# Mutating a minibinder against a *Pseudooceanicola nitratireducens* protein

The target was a member of the Ca-activated chloride channel family from *Pseudooceanicola nitratireducens*, or possibly one domain of it. The binding site spanned helices, strands and loops, mixing hydrophobic and charged side chains.

Target sequence: MFATKALPARLVTAFVAGLSLPAHALAAGCATDAMLVFDGSGSMIEYGFDYRQVTRIKEARQAVATALPQVEDFRRIGLLIYGPNTGDSCAGLDLRFAPRPQAAQPIISAVNDLNPGGLTPLAASVDVAAQALDHRREPGIIVVVTDGNETCGGLPCATADRLAAEARDLTIHVIGFRAIVDFWTWDNPEQEAHTGKGSVARCLADRTGGLYVSADTVDTLIEALQVTLGCPLYGDTTSPATRRRG

The starting binder, 69 residues long, met this site with two helices: NREYRLRRQLRNVEIFIAFLEAKLERTRRKYAAGEGSAEEFRKAERKYLAKINEMRQQQRYLERQIAAA

Modelled complex:
Amino acid sequence: MFATKALPARLVTAFVAGLSLPAHALAAGCATDAMLVFDGSGSMIEYGFDYRQVTRIKEARQAVATALPQVEDFRRIGLLIYGPNTGDSCAGLDLRFAPRPQAAQPIISAVNDLNPGGLTPLAASVDVAAQALDHRREPGIIVVVTDGNETCGGLPCATADRLAAEARDLTIHVIGFRAIVDFWTWDNPEQEAHTGKGSVARCLADRTGGLYVSADTVDTLIEALQVTLGCPLYGDTTSPATRRRG
Amino acid sequence: NREYRLRRQLRNVEIFIAFLEAKLERTRRKYAAGEGSAEEFRKAERKYLAKINEMRQQQRYLERQIAAA
Repeated sequence: MFATKALPARLVTAFVAGLSLPAHALAAGCATDAMLVFDGSGSMIEYGFDYRQVTRIKEARQAVATALPQVEDFRRIGLLIYGPNTGDSCAGLDLRFAPRPQAAQPIISAVNDLNPGGLTPLAASVDVAAQALDHRREPGIIVVVTDGNETCGGLPCATADRLAAEARDLTIHVIGFRAIVDFWTWDNPEQEAHTGKGSVARCLADRTGGLYVSADTVDTLIEALQVTLGCPLYGDTTSPATRRRG
Repeated sequence: NREYRLRRQLRNVEIFIAFLEAKLERTRRKYAAGEGSAEEFRKAERKYLAKINEMRQQQRYLERQIAAA
């Protein structure tokens, strides 16, 4: 005498729940951990000289809120914020968390809640982010969002060289958000030779083969975050560069 | 090692150009389907074309560096 626990017809709704996971299957090829290094320095509360009545931080918050939900399923993402909350303007280094799944909401909350202040310990921040990725043993991605240069005596070019030599496979992308205009004009050989103004932050991308992007609008910042934190080669159905071949 | 780094950077630039081109194409299709004003469309189109051109300048620079390597 067997108790019949036959509820198979009502479990069809559980079958529909299984169909809601196709994005996770497509994300398997993009499992490299990433760290977002986010500029929380005092300059982020400035309006800038472009006559917009919108602070850098307000636009950066908007970009993060839009971009991160679209990429969080592809990889684990950690967060480091530099700048705020020190008596020493250069002591602002806040590793919020190491790479984790479902990182969009924690990142959005942290960026919304920060109070911009302090200076830009850029080289030190990137070094801490690399350690959080376990860069000597694991492949890793760092995405830096910054509005300026190193201001704390660090050496981003030397740091980039050292990290590139030490790392198993580290790529550092640099997104310059609403920085000075001559830094954003891309006549590369002539500009670097004639201006002498190349940002040392660019070394982080150049020495690791990462993308260097001037983002003067919210839309460009969103697009740069989507490309660097997303999966443009595999399973990113919103990008034609990642269209399936089969 | 320098060539490897340059080729990696070039690949990332090419991916970003392709991403921007897809965004531009989507914007053009929406306008052709009657979505948005002509002013909104022309503003968006100029923005994408300017960024694509900037990134193509970076692409050409990297190609020259690789050829010289």

Below, residues numbered up to 69 belong to the binder, and higher numbers to the target. Each variant was made from the best design so far, the incumbent. All structures and outcomes here were computed, so they are plausible predictions that no experiment has checked.

## E54→D

Shortening E54 to aspartate in the second helix was predicted to weaken binding. The glutamate had only grazed target W184 and S214, and the aspartate made no lasting contact. The extra reach may have mattered, and E54 stayed.

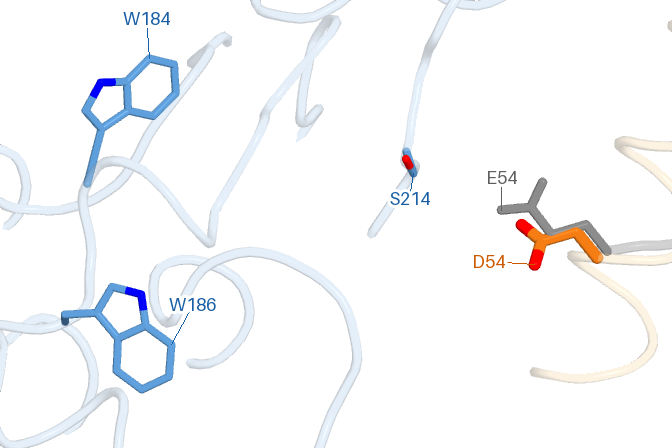
E54→D near target W184, W186 and S214, with the old side chain gray, the new one orange and target residues blue. Throughout, dashed lines are the polar contacts of just the one model drawn; a bond that most other predictions lack is treated as absent in the text.

## V13→A

With V13→A in the first helix, predicted affinity fell sharply. The model could no longer place the binder reliably. Valine had merely brushed target L211, too little to explain such a loss. The starting design remained the incumbent.

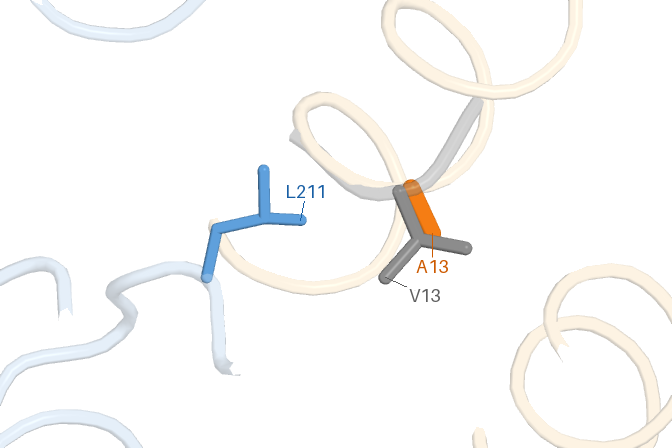
V13→A beside target L211.

## N12→Y, R26→E and K47→E

Combining N12→Y, R26→E and K47→E made binding more likely, by the model, and gave a new incumbent. In a shifted pose, Y12 gave up asparagine's hydrogen bond to the target G209 backbone and lay against H173 as well as L211. Position 26 stayed off the interface, while position 47 traded a salt bridge with target D219 for a faint touch on T217. The ring's broader packing may have outweighed the lost polar contacts, but no mutation was tested alone.

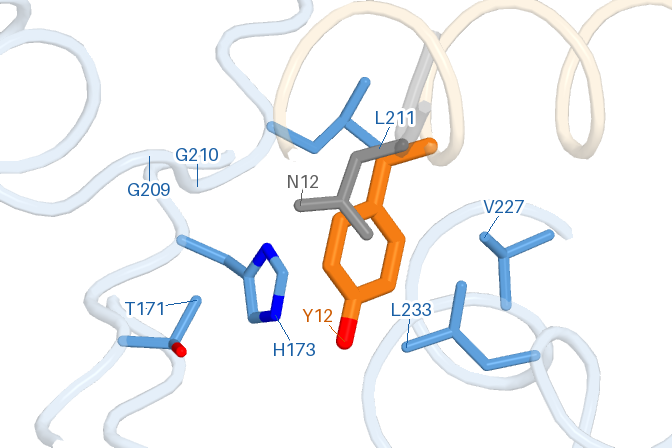
N12→Y among target H173, G209, L211 and L233.

## V13→P, F16→R and K23→R

The variant carrying V13→P, F16→R and K23→R was far less likely to bind, by the model, and was dropped. No dependable pose emerged. F16 had nestled among target V213, E223, A224 and V227, a largely nonpolar patch ill suited to arginine. Proline also disrupts helices, so either change could have contributed.

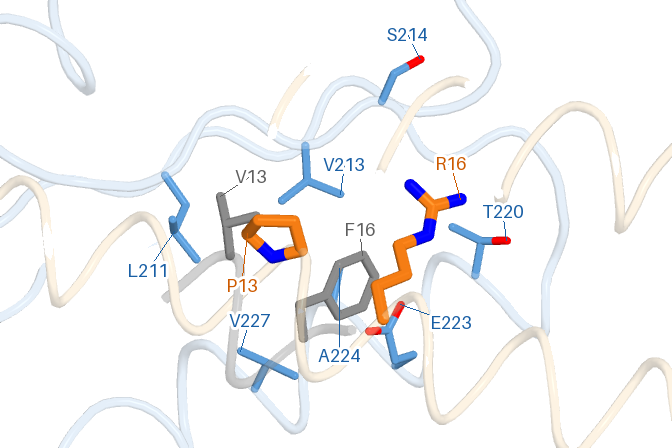
F16→R and V13→P by target L211, V213, A224 and V227.

## I15→E

I15→E lowered predicted affinity and was not kept. From the first helix, isoleucine had rested on target loop residues P232 and L233, whereas glutamate reached only L233. Putting a charge against these nonpolar side chains was probably costly.

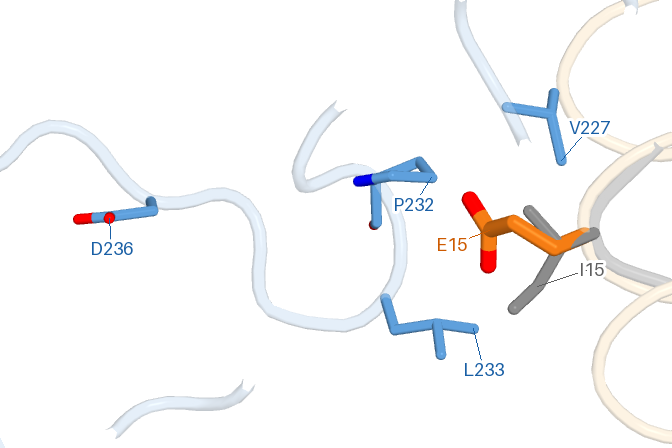
I15→E facing target P232 and L233.

## I15→A, A44→K and Q58→E

Together, I15→A, A44→K and Q58→E were predicted to strengthen binding, and all three were carried forward. The small, uncharged A15 retained contact with target P232 but lost L233. On the second helix, K44 formed a new salt bridge to target D219, and E58 paired with K197 and R202 where glutamine had made only glancing contacts. Charge matching plausibly helped, even though binder E54 now sat near the like-charged target D216.

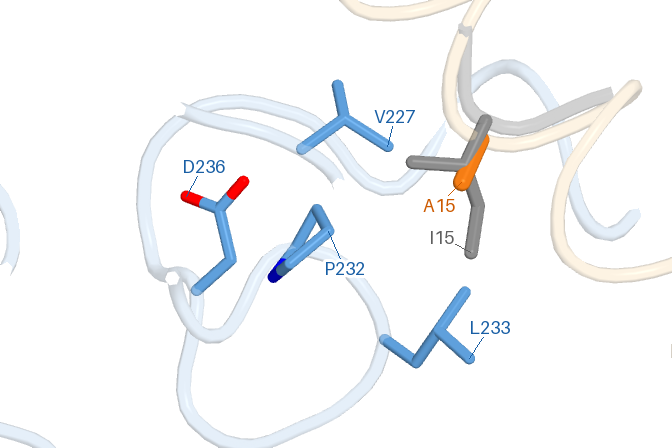
I15→A facing target P232 and L233.

## Q9→R, Y12→Q and A18→R

Predicted affinity dropped steeply with Q9→R, Y12→Q and A18→R, so the incumbent stood. R9 turned a hydrogen bond with target D206 into a salt bridge, but also approached the positive R202. Q12 held on to target H173 and L211 while losing L233, and R18 found no stable partner. Repulsion, loss of the aromatic ring, or both may have been responsible.

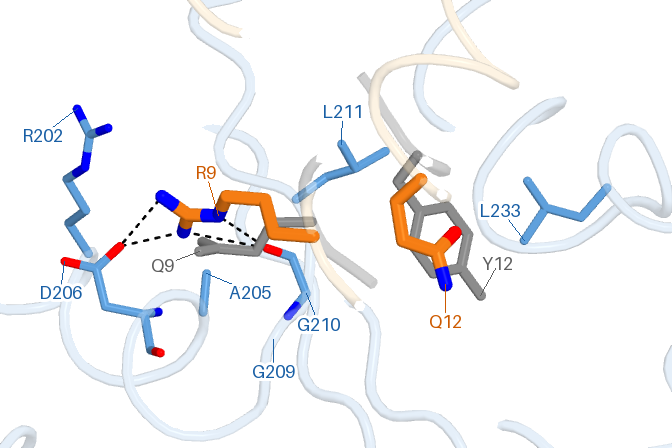
Q9→R and Y12→Q with target R202, D206, L211 and L233.

## F19→L

Predicted affinity rose with F19→L, which joined the incumbent. This first-helix phenylalanine had touched target E223, Q226 and V227, while leucine touched only E223. A smaller side chain may have fitted more comfortably, though the contacts alone did not explain the gain.

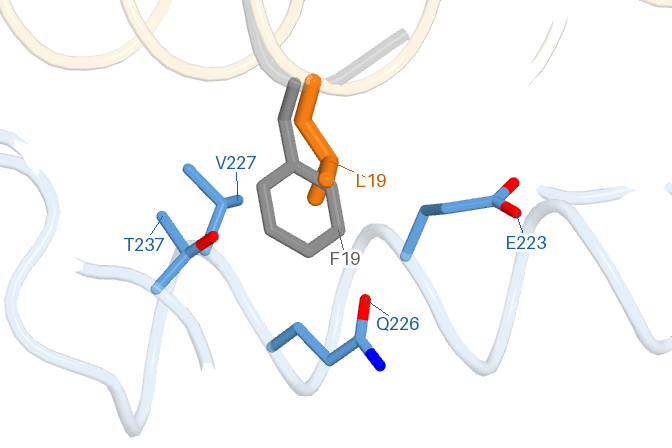
F19→L alongside target E223, Q226 and V227.

## R5→N

R5→N left predicted affinity about level and was not adopted. Near the start of the first helix, asparagine preserved arginine's hydrogen bond to the target R207 backbone and its packing against T208 and G209. A positive charge seemed unnecessary here.

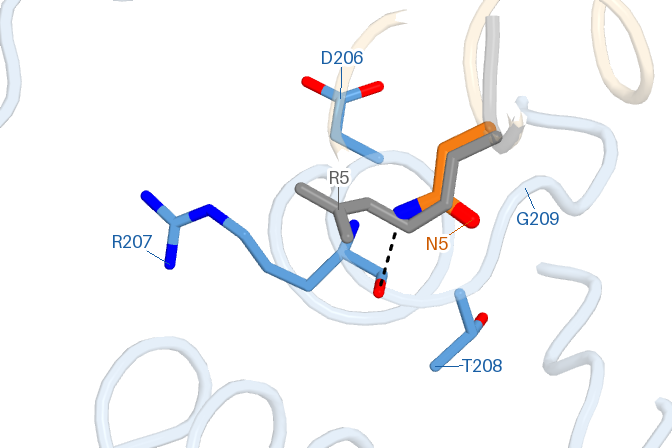
R5→N next to target R207, T208 and G209.

## F16→Q, L20→A and A22→P

F16→Q, L20→A and A22→P were predicted to weaken binding greatly and were discarded. The model found no convincing bound arrangement. L20 had hardly engaged target E223, and A22 had no regular partner. A polar residue on F16's hydrophobic patch and a proline within the helix were the likelier culprits, but their effects could not be separated.

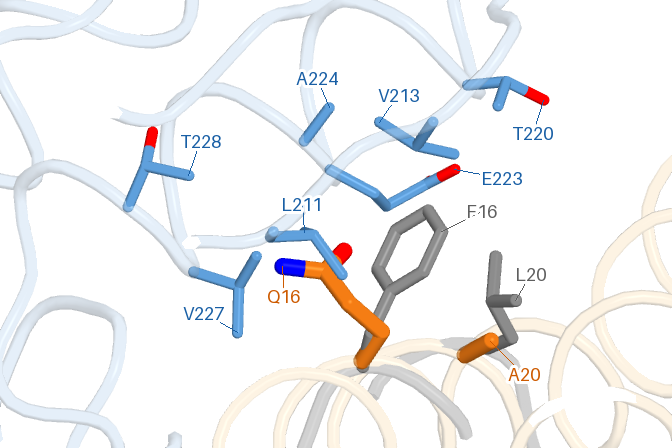
F16→Q and L20→A laid onto the incumbent's pose, near target V213, E223 and V227.

## R5→N, R8→Q and Y48→K

With R5→N, R8→Q and Y48→K, binding was about as likely as before, by the model, and the incumbent stayed. N5 again held the target R207 backbone. Q8 lost arginine's salt bridge to D169 but still hydrogen-bonded to T171. K48 replaced tyrosine's hydrogen bond to target E223 with a salt bridge, while binder K44 lost its own to D219. These changes may have been minor or offset one another.

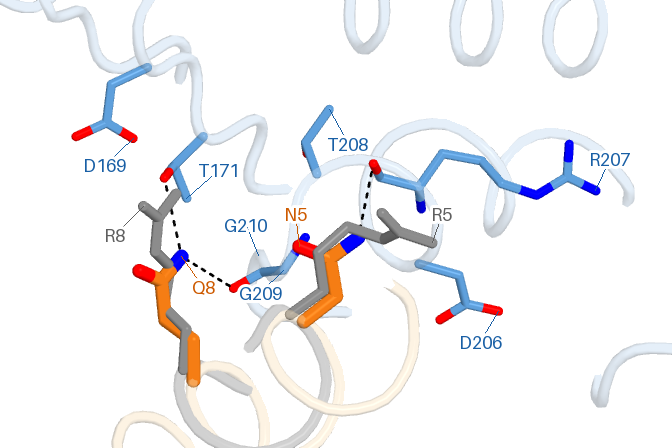
R8→Q and R5→N with target D169, T171, R207 and G209.

## F16→W

Enlarging F16 to tryptophan reduced predicted affinity, so phenylalanine stayed. The bigger ring gained target L211 but lost E223. Elsewhere, binder Y48 stopped packing against E223 and the K44 salt bridge disappeared, suggesting that the bulk disturbed the second helix's fit.

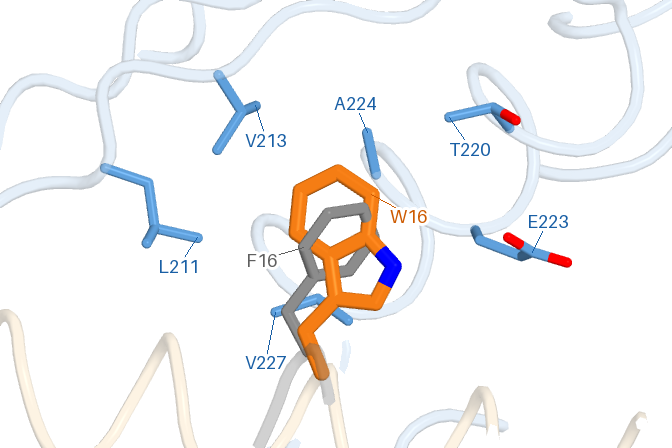
F16→W amid target L211, V213, E223 and V227.

## R11→I, Y12→M and A22→I

R11→I, Y12→M and A22→I made little difference to predicted binding and were left behind. Position 11 lost target L233, and position 22 remained out of contact. M12 kept target H173 and L211 and exchanged P232 and L233 for V227 and T228, so a flexible hydrophobic chain could apparently stand in for the ring.

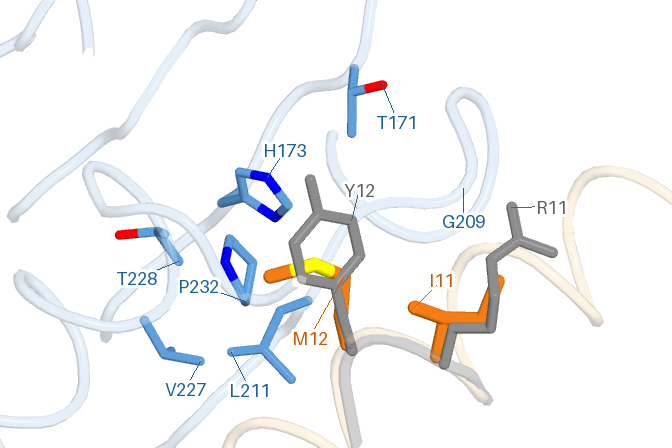
Y12→M and R11→I near target H173, L211, V227 and T228.

## Y4→L, R5→Y and K44→R

Predicted affinity held steady with Y4→L, R5→Y and K44→R, leaving the incumbent in place. L4 lost only a marginal contact with target D169. Y5 covered target R207, T208 and G209 without arginine's hydrogen bond, and R44 maintained the salt bridge to D219. The replacements seemed to do much the same jobs.

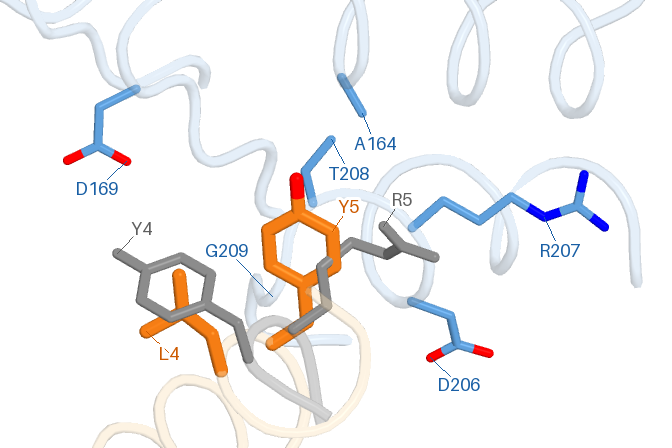
R5→Y and Y4→L by target D169, R207 and T208.

## F16→M, A22→I and K44→E

F16→M, A22→I and K44→E were predicted to leave binding roughly unchanged and were not retained. Methionine covered most of phenylalanine's patch, missing target V213, and I22 again made no lasting contact. E44 put a negative charge beside target D219, suggesting that the former salt bridge was dispensable, unless another mutation compensated.

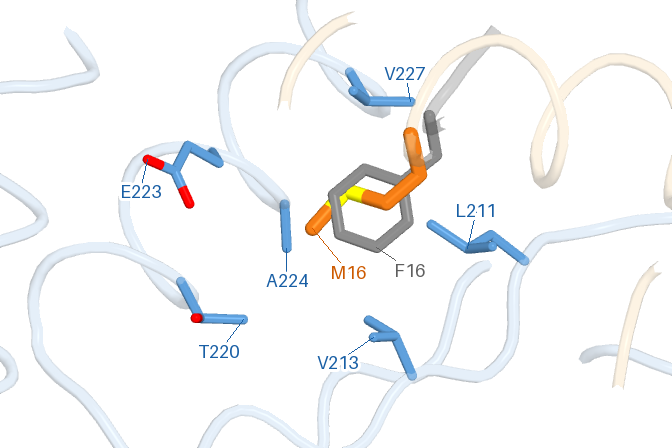
F16→M among target V213, E223, A224 and V227.

## K23→N

K23→N made binding neither more nor less likely, by the model, and lysine stayed. This first-helix position switched from packing against target E223 to hydrogen bonding with it, while binder A15 lost contact with P232. The trade appeared even.

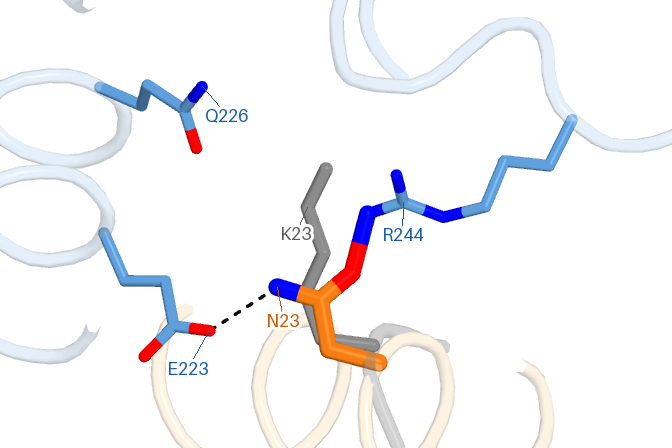
K23→N near target E223, Q226 and R244.

## The final design

The best design carried N12→Y, I15→A, F19→L, R26→E, A44→K, K47→E and Q58→E. Its interface was confidently modelled, and it was predicted to be far more likely to bind than the starting design.

Final sequence: NREYRLRRQLRYVEAFIALLEAKLEETRRKYAAGEGSAEEFRKKEREYLAKINEMRQEQRYLERQIAAA

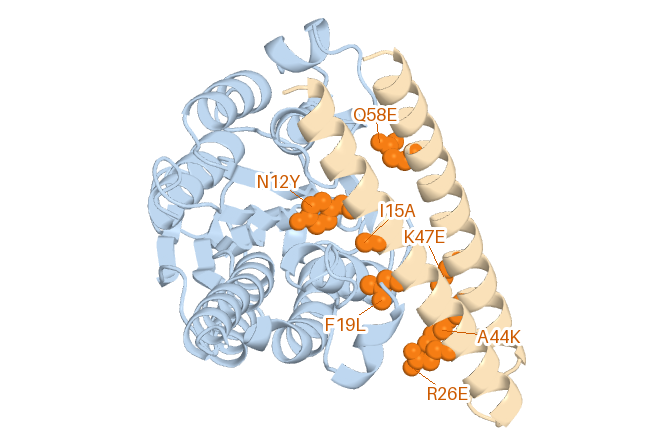
The final complex, with the target pale blue, the binder pale orange and side chains that differ from the start as orange spheres.

## What this target wants from a binder

The predictions favored a hydrophobic center on the first helix: Y12 against target H173 and L211, and F16 against V213, A224 and V227. Methionine was tolerated at either position in combined variants. Nearby, valine beat alanine at 13, and leucine beat phenylalanine at 19.

Around that center, the favored design used polar partners. Binder R8 and Q9 engaged target D169, T171, D206 and nearby backbone, while Y48, K51 and E58 met E223, the S214 backbone and R202, respectively. Positions 5, 23 and 44 appeared forgiving.

The predictions disfavored glutamate at 15, tryptophan at 16 and aspartate at 54. They also argued against combining a helix proline with a polar residue at 16, and against the variant joining arginines at 9 and 18 with glutamine at 12.